# A nanobody's interface with a YubB ferredoxin-like domain

The target was a YubB ferredoxin-like domain-containing protein from Bacteroidales.

Target sequence: MANYCDSTYKITGDASELDALIALMRKLEKEKENGTWVGHIVEALHGSSPKHLYMRGWWEELEREKDCIKFRLESAWEPLYETWDFICKKFNTLQAYFIGEEPGCEVFQKRANEEKGWFLDKFYVNACTPDGEYINEYFTDIDEAYRYIERISDTNIITAHQVEALNLTWNEENEDAYIYLHEFKEV

Starting nanobody, numbered sequentially rather than by an antibody scheme: QVQLQESGGGLVQPGGSLRLSCAASGFTLSDGMAYWVRQAPEKGLEWVSTIRLGGGRTYYKDSVKGRFTVSRDNAKNTLYLQMNSLKPEDAAQYYCAKDDGQGPSRDDGDFEFDYRGQGTQVTVSS

Nothing was measured in a lab: every structure and every effect on binding was a computational prediction.

## The base of CDR3

Mutating D to E at position 99, in CDR3, seemed to leave predicted affinity intact. The binder's D99 had formed a salt bridge with the target's R56 while packing against and hydrogen bonding to the target's Y54. Glutamate kept all of this and also rested against R56, suggesting room for a slightly longer acid. The starting design remained the parent, the design on which the next variant was built.

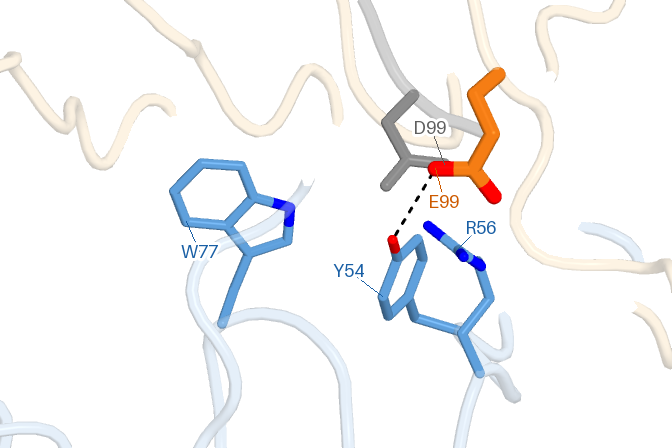
D to E at position 99 is shown with the old side chain in gray, the new one in orange, and the target's Y54, R56 and W77 in blue. In every panel, a dashed line is a polar contact in that particular model; the text follows the consensus of the predictions, so the two can differ.

Changing D to Q at position 99 rendered the binder far less potent in the predictions. No reliable bound arrangement emerged, so the new contacts were unknown. Glutamine is about the size of the tolerated glutamate but uncharged, which pointed to the negative charge facing the target's R56 as the important feature. D99 stayed.

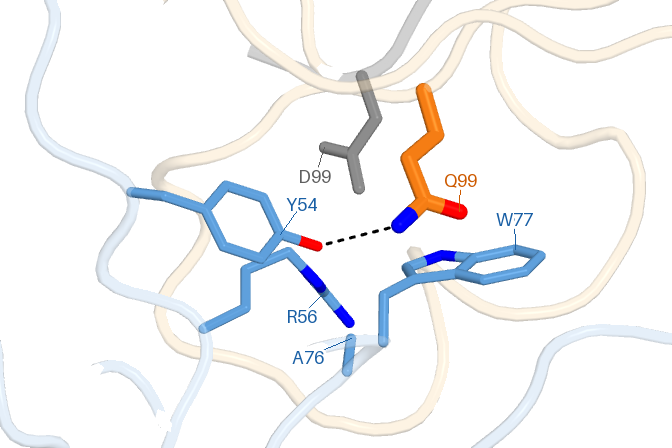
D to Q at position 99 is shown with the target's Y54, R56, A76 and W77.

## CDR1 and CDR2 around the target's W77

The binder bearing Y to K at position 35, in CDR1, was modelled to engage the target about as tightly as the parent. Tyrosine had leaned on the target's W77, whereas lysine put a positive charge near the target's R56. The binder's D110 gained a hydrogen bond to the target's N3 backbone, but the contacts did not clearly explain why an apparently unfavorable swap was tolerated. It was not kept.

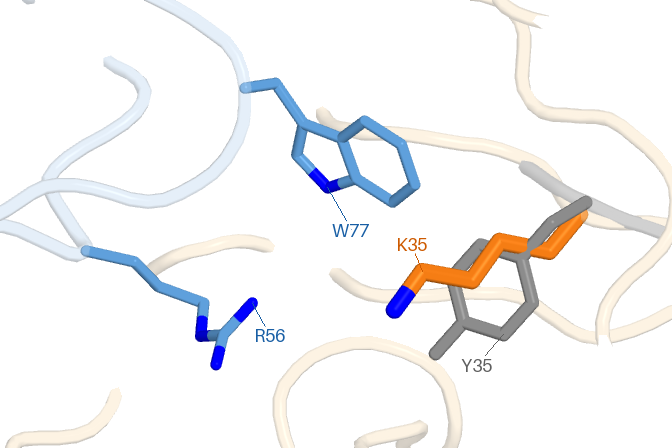
Y to K at position 35 is shown with the target's R56 and W77, with the old binder laid onto the new pose.

The variant with Y to R at position 59, in CDR2, was predicted to be about as able to bind as the parent. Tyrosine had hydrogen bonded to the target's E78 and lain against E78 and V107. Arginine reached the backbone of the target's C105 and E106 instead. The binder's W47, K61 and D62 gained contacts with E106, perhaps offsetting the packing that its M33 and T50 lost on the target's W77. The parent was unchanged.

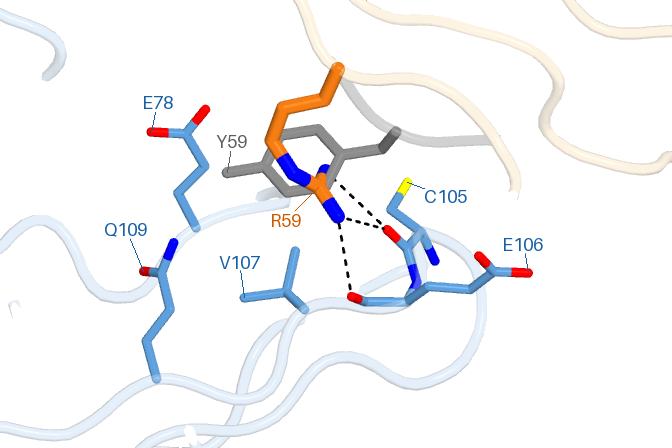
Y to R at position 59 is shown with the target's E78, C105, E106, V107 and Q109.

## Across the three loops

Adding G to L at position 54, G to R at position 55 and G to T at position 103 was expected to make binding tighter. Neither CDR2 glycine had made a lasting contact. Now L54 grazed the target's H52, and R55 packed against the target's E82 and formed a salt bridge with it. In CDR3, position 103 traded a backbone hydrogen bond to the target's W37 for light contacts, while D107 gained bonds to the target's A2 and R56. The new charge pairs plausibly helped, although no mutation was isolated. This variant became the parent.

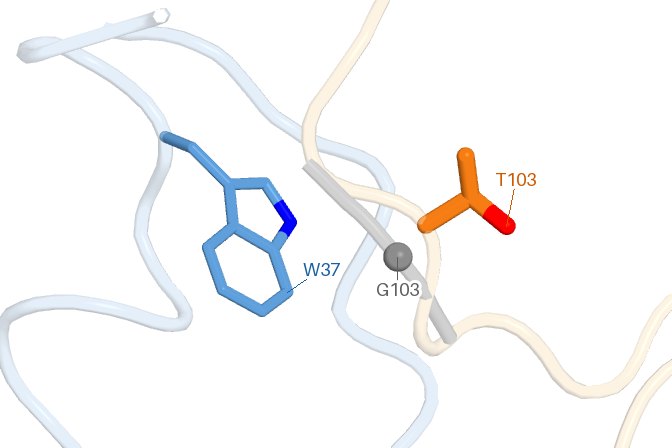
G to T at position 103 is shown with the target's W37.

Combining G to I at position 32, Y to W at position 35, D to L at position 100 and D to S at position 107 was predicted to reduce affinity sharply. No dependable complex was obtained. In the parent, G32 and D100 had only brushed the target's Y54, but Y35 had hydrogen bonded to the target's W77, and D107 had held the target's A2, Y4 and R56. Either added bulk or the loss of that acid could have been responsible. All four mutations were dropped.

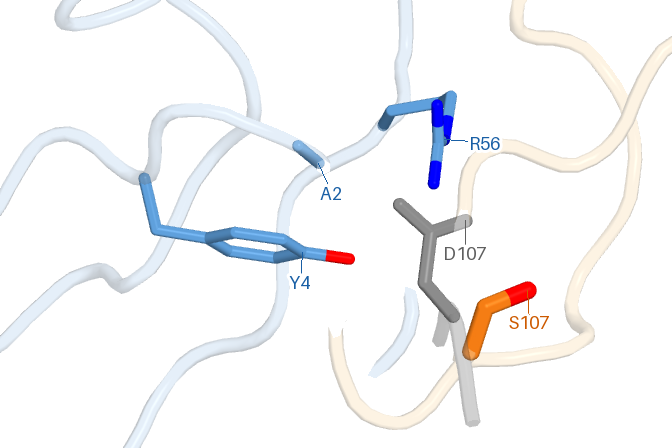
D to S at position 107 is shown with the target's A2, Y4 and R56.

Together, Y to W at position 35, D to Y at position 100 and T to M at position 103 seemed to diminish predicted affinity greatly. W35 packed against the target's A2 and W77 but lacked tyrosine's hydrogen bond. Y100 reached the target's K51, M103 only skimmed the target's W37, and D107 lost its bond to the A2 backbone. Both variants containing W35 fared badly, which made it a suspect without proving it the cause. The parent was retained.

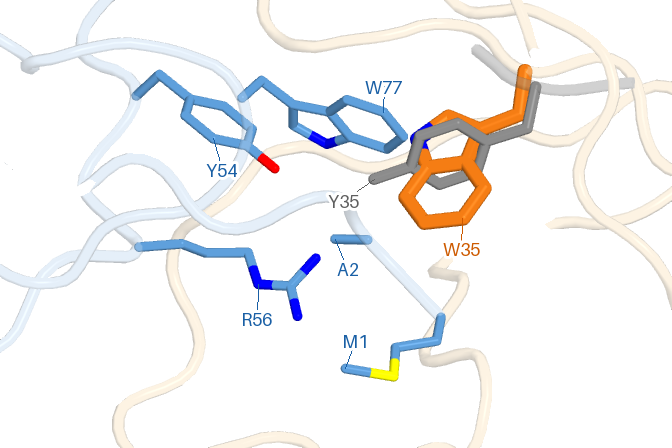
Y to W at position 35 is shown with the target's M1, A2, Y54, R56 and W77.

Introducing R to H at position 55, G to F at position 101 and D to V at position 107 rendered the modelled binder much less potent. It could not be placed on the target with confidence. The parent's R55 and D107 had formed salt bridges with the target's E82 and R56, which a mostly neutral histidine and a nonpolar valine would hardly replace. G101 had bonded backbone to backbone with the target's M55, a close approach that a ring might disturb. None of the three was carried forward.

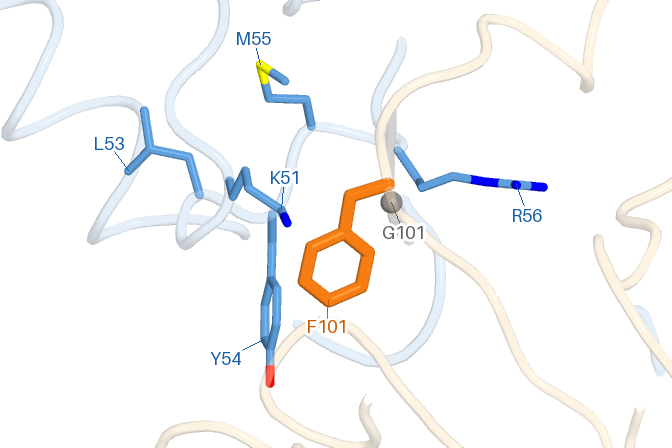
G to F at position 101 is shown with the target's K51, L53, Y54, M55 and R56.

## CDR2 and the target's E78

The binder bearing R to N at position 52 was computed to engage the target more tightly than the parent. Arginine had made salt bridges with the target's E78 and E82, whereas asparagine hydrogen bonded to E78 alone. The binder's D107 also lost its salt bridge, so the contacts did not readily explain the gain. One possibility was that, with R55 and R57 nearby, a small neutral side chain relieved a crowding of positive charge in CDR2. This variant became the parent.

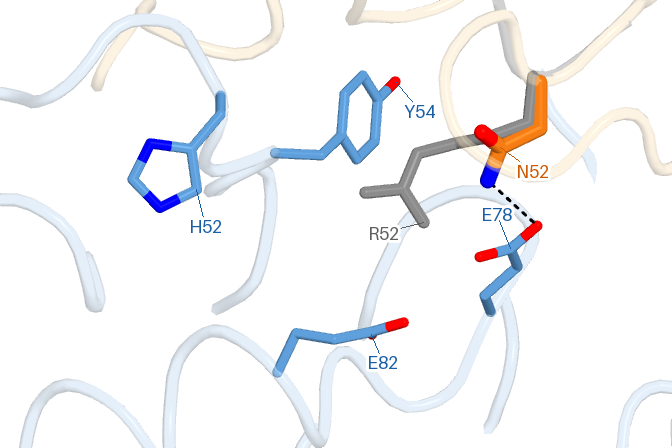
R to N at position 52 is shown with the target's H52, Y54, E78 and E82.

On this parent, Y to R at position 59 was predicted to leave the binder far less able to bind. Tyrosine had packed against the target's W77 and C105 and hydrogen bonded to E78, while arginine bonded only to the C105 backbone. As before, the framework gained contacts with the target's E106, and M33 and T50 came away from W77. This time N52 also lost its bond to E78. Perhaps the short asparagine could not follow a shift that R52 had accommodated, which would explain why a once neutral mutation became costly. Y59 stayed.

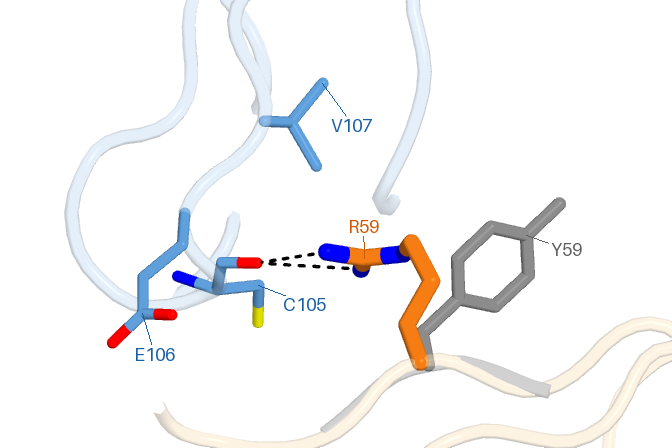
Y to R at position 59 is shown with the target's C105, E106 and V107, with the old binder laid onto the new pose.

## Along CDR3 and CDR2

Adding G to W at position 101 was expected to make binding much weaker. Tryptophan packed against the target's Y54 and R56, but glycine's backbone hydrogen bond with the target's M55 disappeared, as did the packing of the binder's D99 on Y54. The large ring apparently displaced interactions worth more than those it added. G101 was retained.

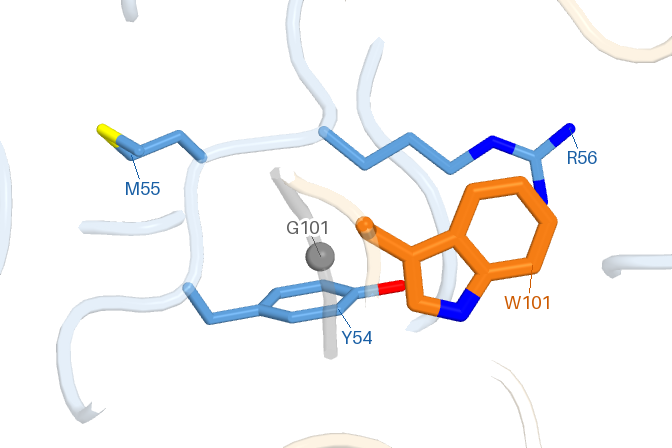
G to W at position 101 is shown with the target's Y54, M55 and R56.

The combination of R to V at position 55, P to I at position 104 and G to I at position 109 was predicted to reduce affinity. I104 preserved proline's contacts with the target's W37 and W58 and added H40. Position 109, previously just touching the target's M1, now lay against its Y4, W58, S75 and A76. Valine, however, gave up the salt bridge to the target's E82, a loss that may have outweighed the extra packing. The variant was set aside.

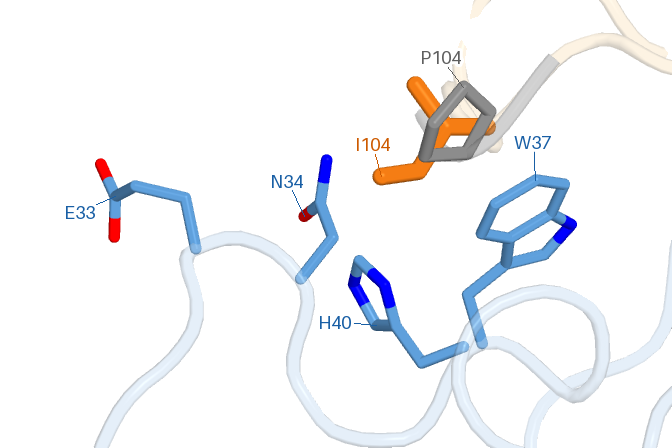
P to I at position 104 is shown with the target's E33, N34, W37 and H40.

Mutating Q to T at position 102, T to G at position 103 and E to P at position 112 seemed to diminish modelled affinity. Q102 had hydrogen bonded to the backbone of the target's P50 and L53, whereas the shorter threonine rested on M55. G103 kept the backbone bond to the target's W37, and P112 kept the packing on the target's R56 and added A2. Losing glutamine's reach was a plausible cost, although proline could also have strained the loop. The parent stayed.

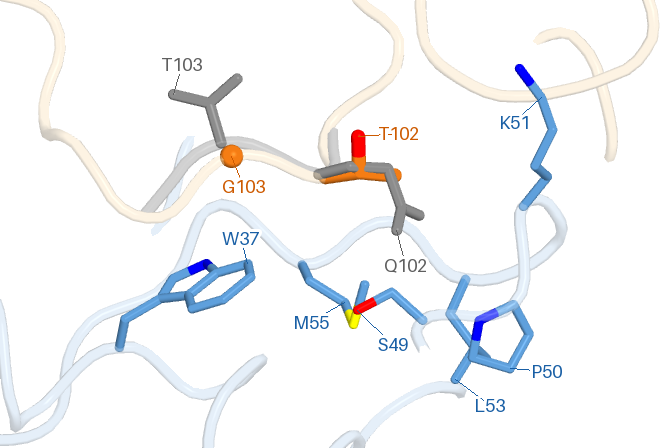
Q to T at position 102 and T to G at position 103 are shown with the target's W37, S49, P50, K51, L53 and M55.

Changing T to S at position 50, R to N at position 57, S to Y at position 105 and E to L at position 112 rendered the binder more potent in the predictions. S50 still sat against the target's W77, and L112 against its R56. N57 replaced a salt bridge to the target's E78 with a hydrogen bond, echoing position 52, while Y105 made only glancing contacts, as serine had. Elsewhere, Y35 gained a hydrogen bond to the target's Y54, and D107 met the target's M1 and recovered its salt bridge with R56. The benefit may have been partly indirect and could not be assigned to one mutation. This variant became the parent.

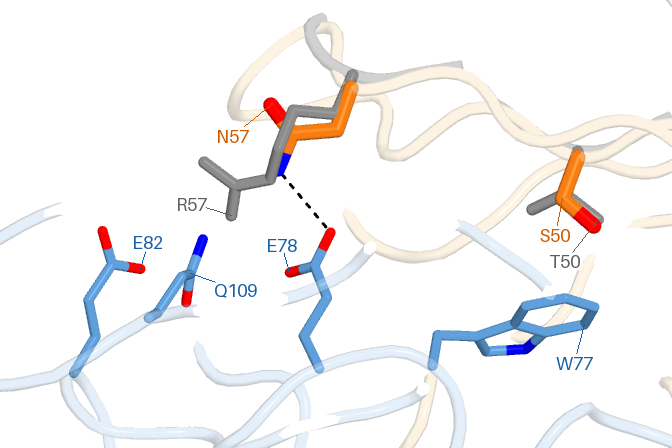
R to N at position 57 and T to S at position 50 are shown with the target's W77, E78, E82 and Q109.

The binder bearing R to G at position 55, N to R at position 57 and D to N at position 107 was modelled to engage the target far less tightly than the parent. Positions 55 and 57 lost their holds on the target's E82 and E78. D107 had tied together the target's M1, A2, Y4 and R56, but asparagine merely brushed Y4. Loosening two loops at once probably accounted for the drop, despite a few new contacts elsewhere. The mutations were discarded.

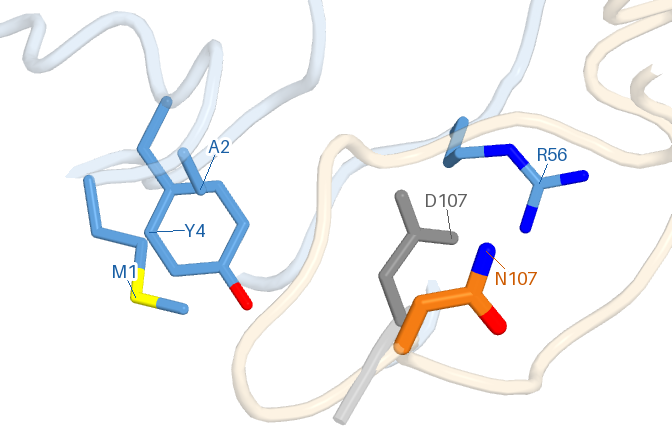
D to N at position 107 is shown with the target's M1, A2, Y4 and R56.

## The whole interface

The best design was the last parent, which carried S50, N52, L54, R55, N57, T103, Y105 and L112. It was predicted to bind far better than the starting nanobody, with a confidently modelled interface.

Final sequence: QVQLQESGGGLVQPGGSLRLSCAASGFTLSDGMAYWVRQAPEKGLEWVSSINLLRGNTYYKDSVKGRFTVSRDNAKNTLYLQMNSLKPEDAAQYYCAKDDGQTPYRDDGDFLFDYRGQGTQVTVSS

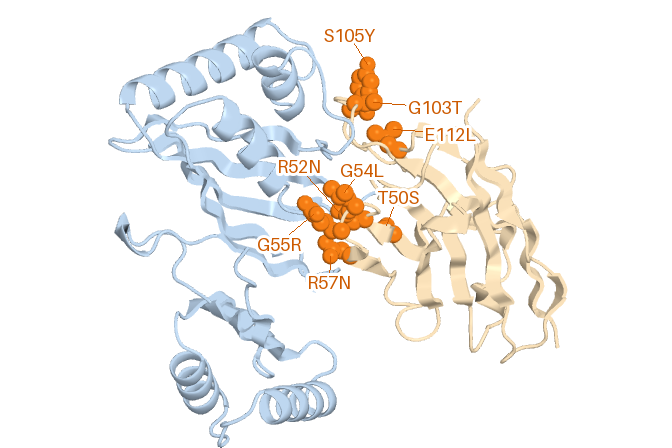
The final complex is shown with the target in pale blue, the binder in pale orange, and the side chains that differ from the start as orange spheres.

In CDR3, the predictions favored acids facing the target's R56: aspartate or glutamate at position 99, and aspartate at 107, although 107 was only ever changed alongside other positions. They also favored close backbone contact, with glycine at 101 beside the target's M55 and probably a long polar glutamine at 102.

In CDR1 and CDR2, the favored design surrounded the target's W77 with M33, Y35, S50 and Y59, joined by the framework's W47. It met the target's E78 with neutral hydrogen bond donors at 52, 57 and 59, and the target's E82 with arginine at 55.

The predictions argued against removing the charge at 99, placing a large ring at 101, or pairing R59 with N52, and less certainly against tryptophan at 35 or giving up R55. Added hydrophobic contact did not pay in the variants that sacrificed the polar links at 55, 101 or 102.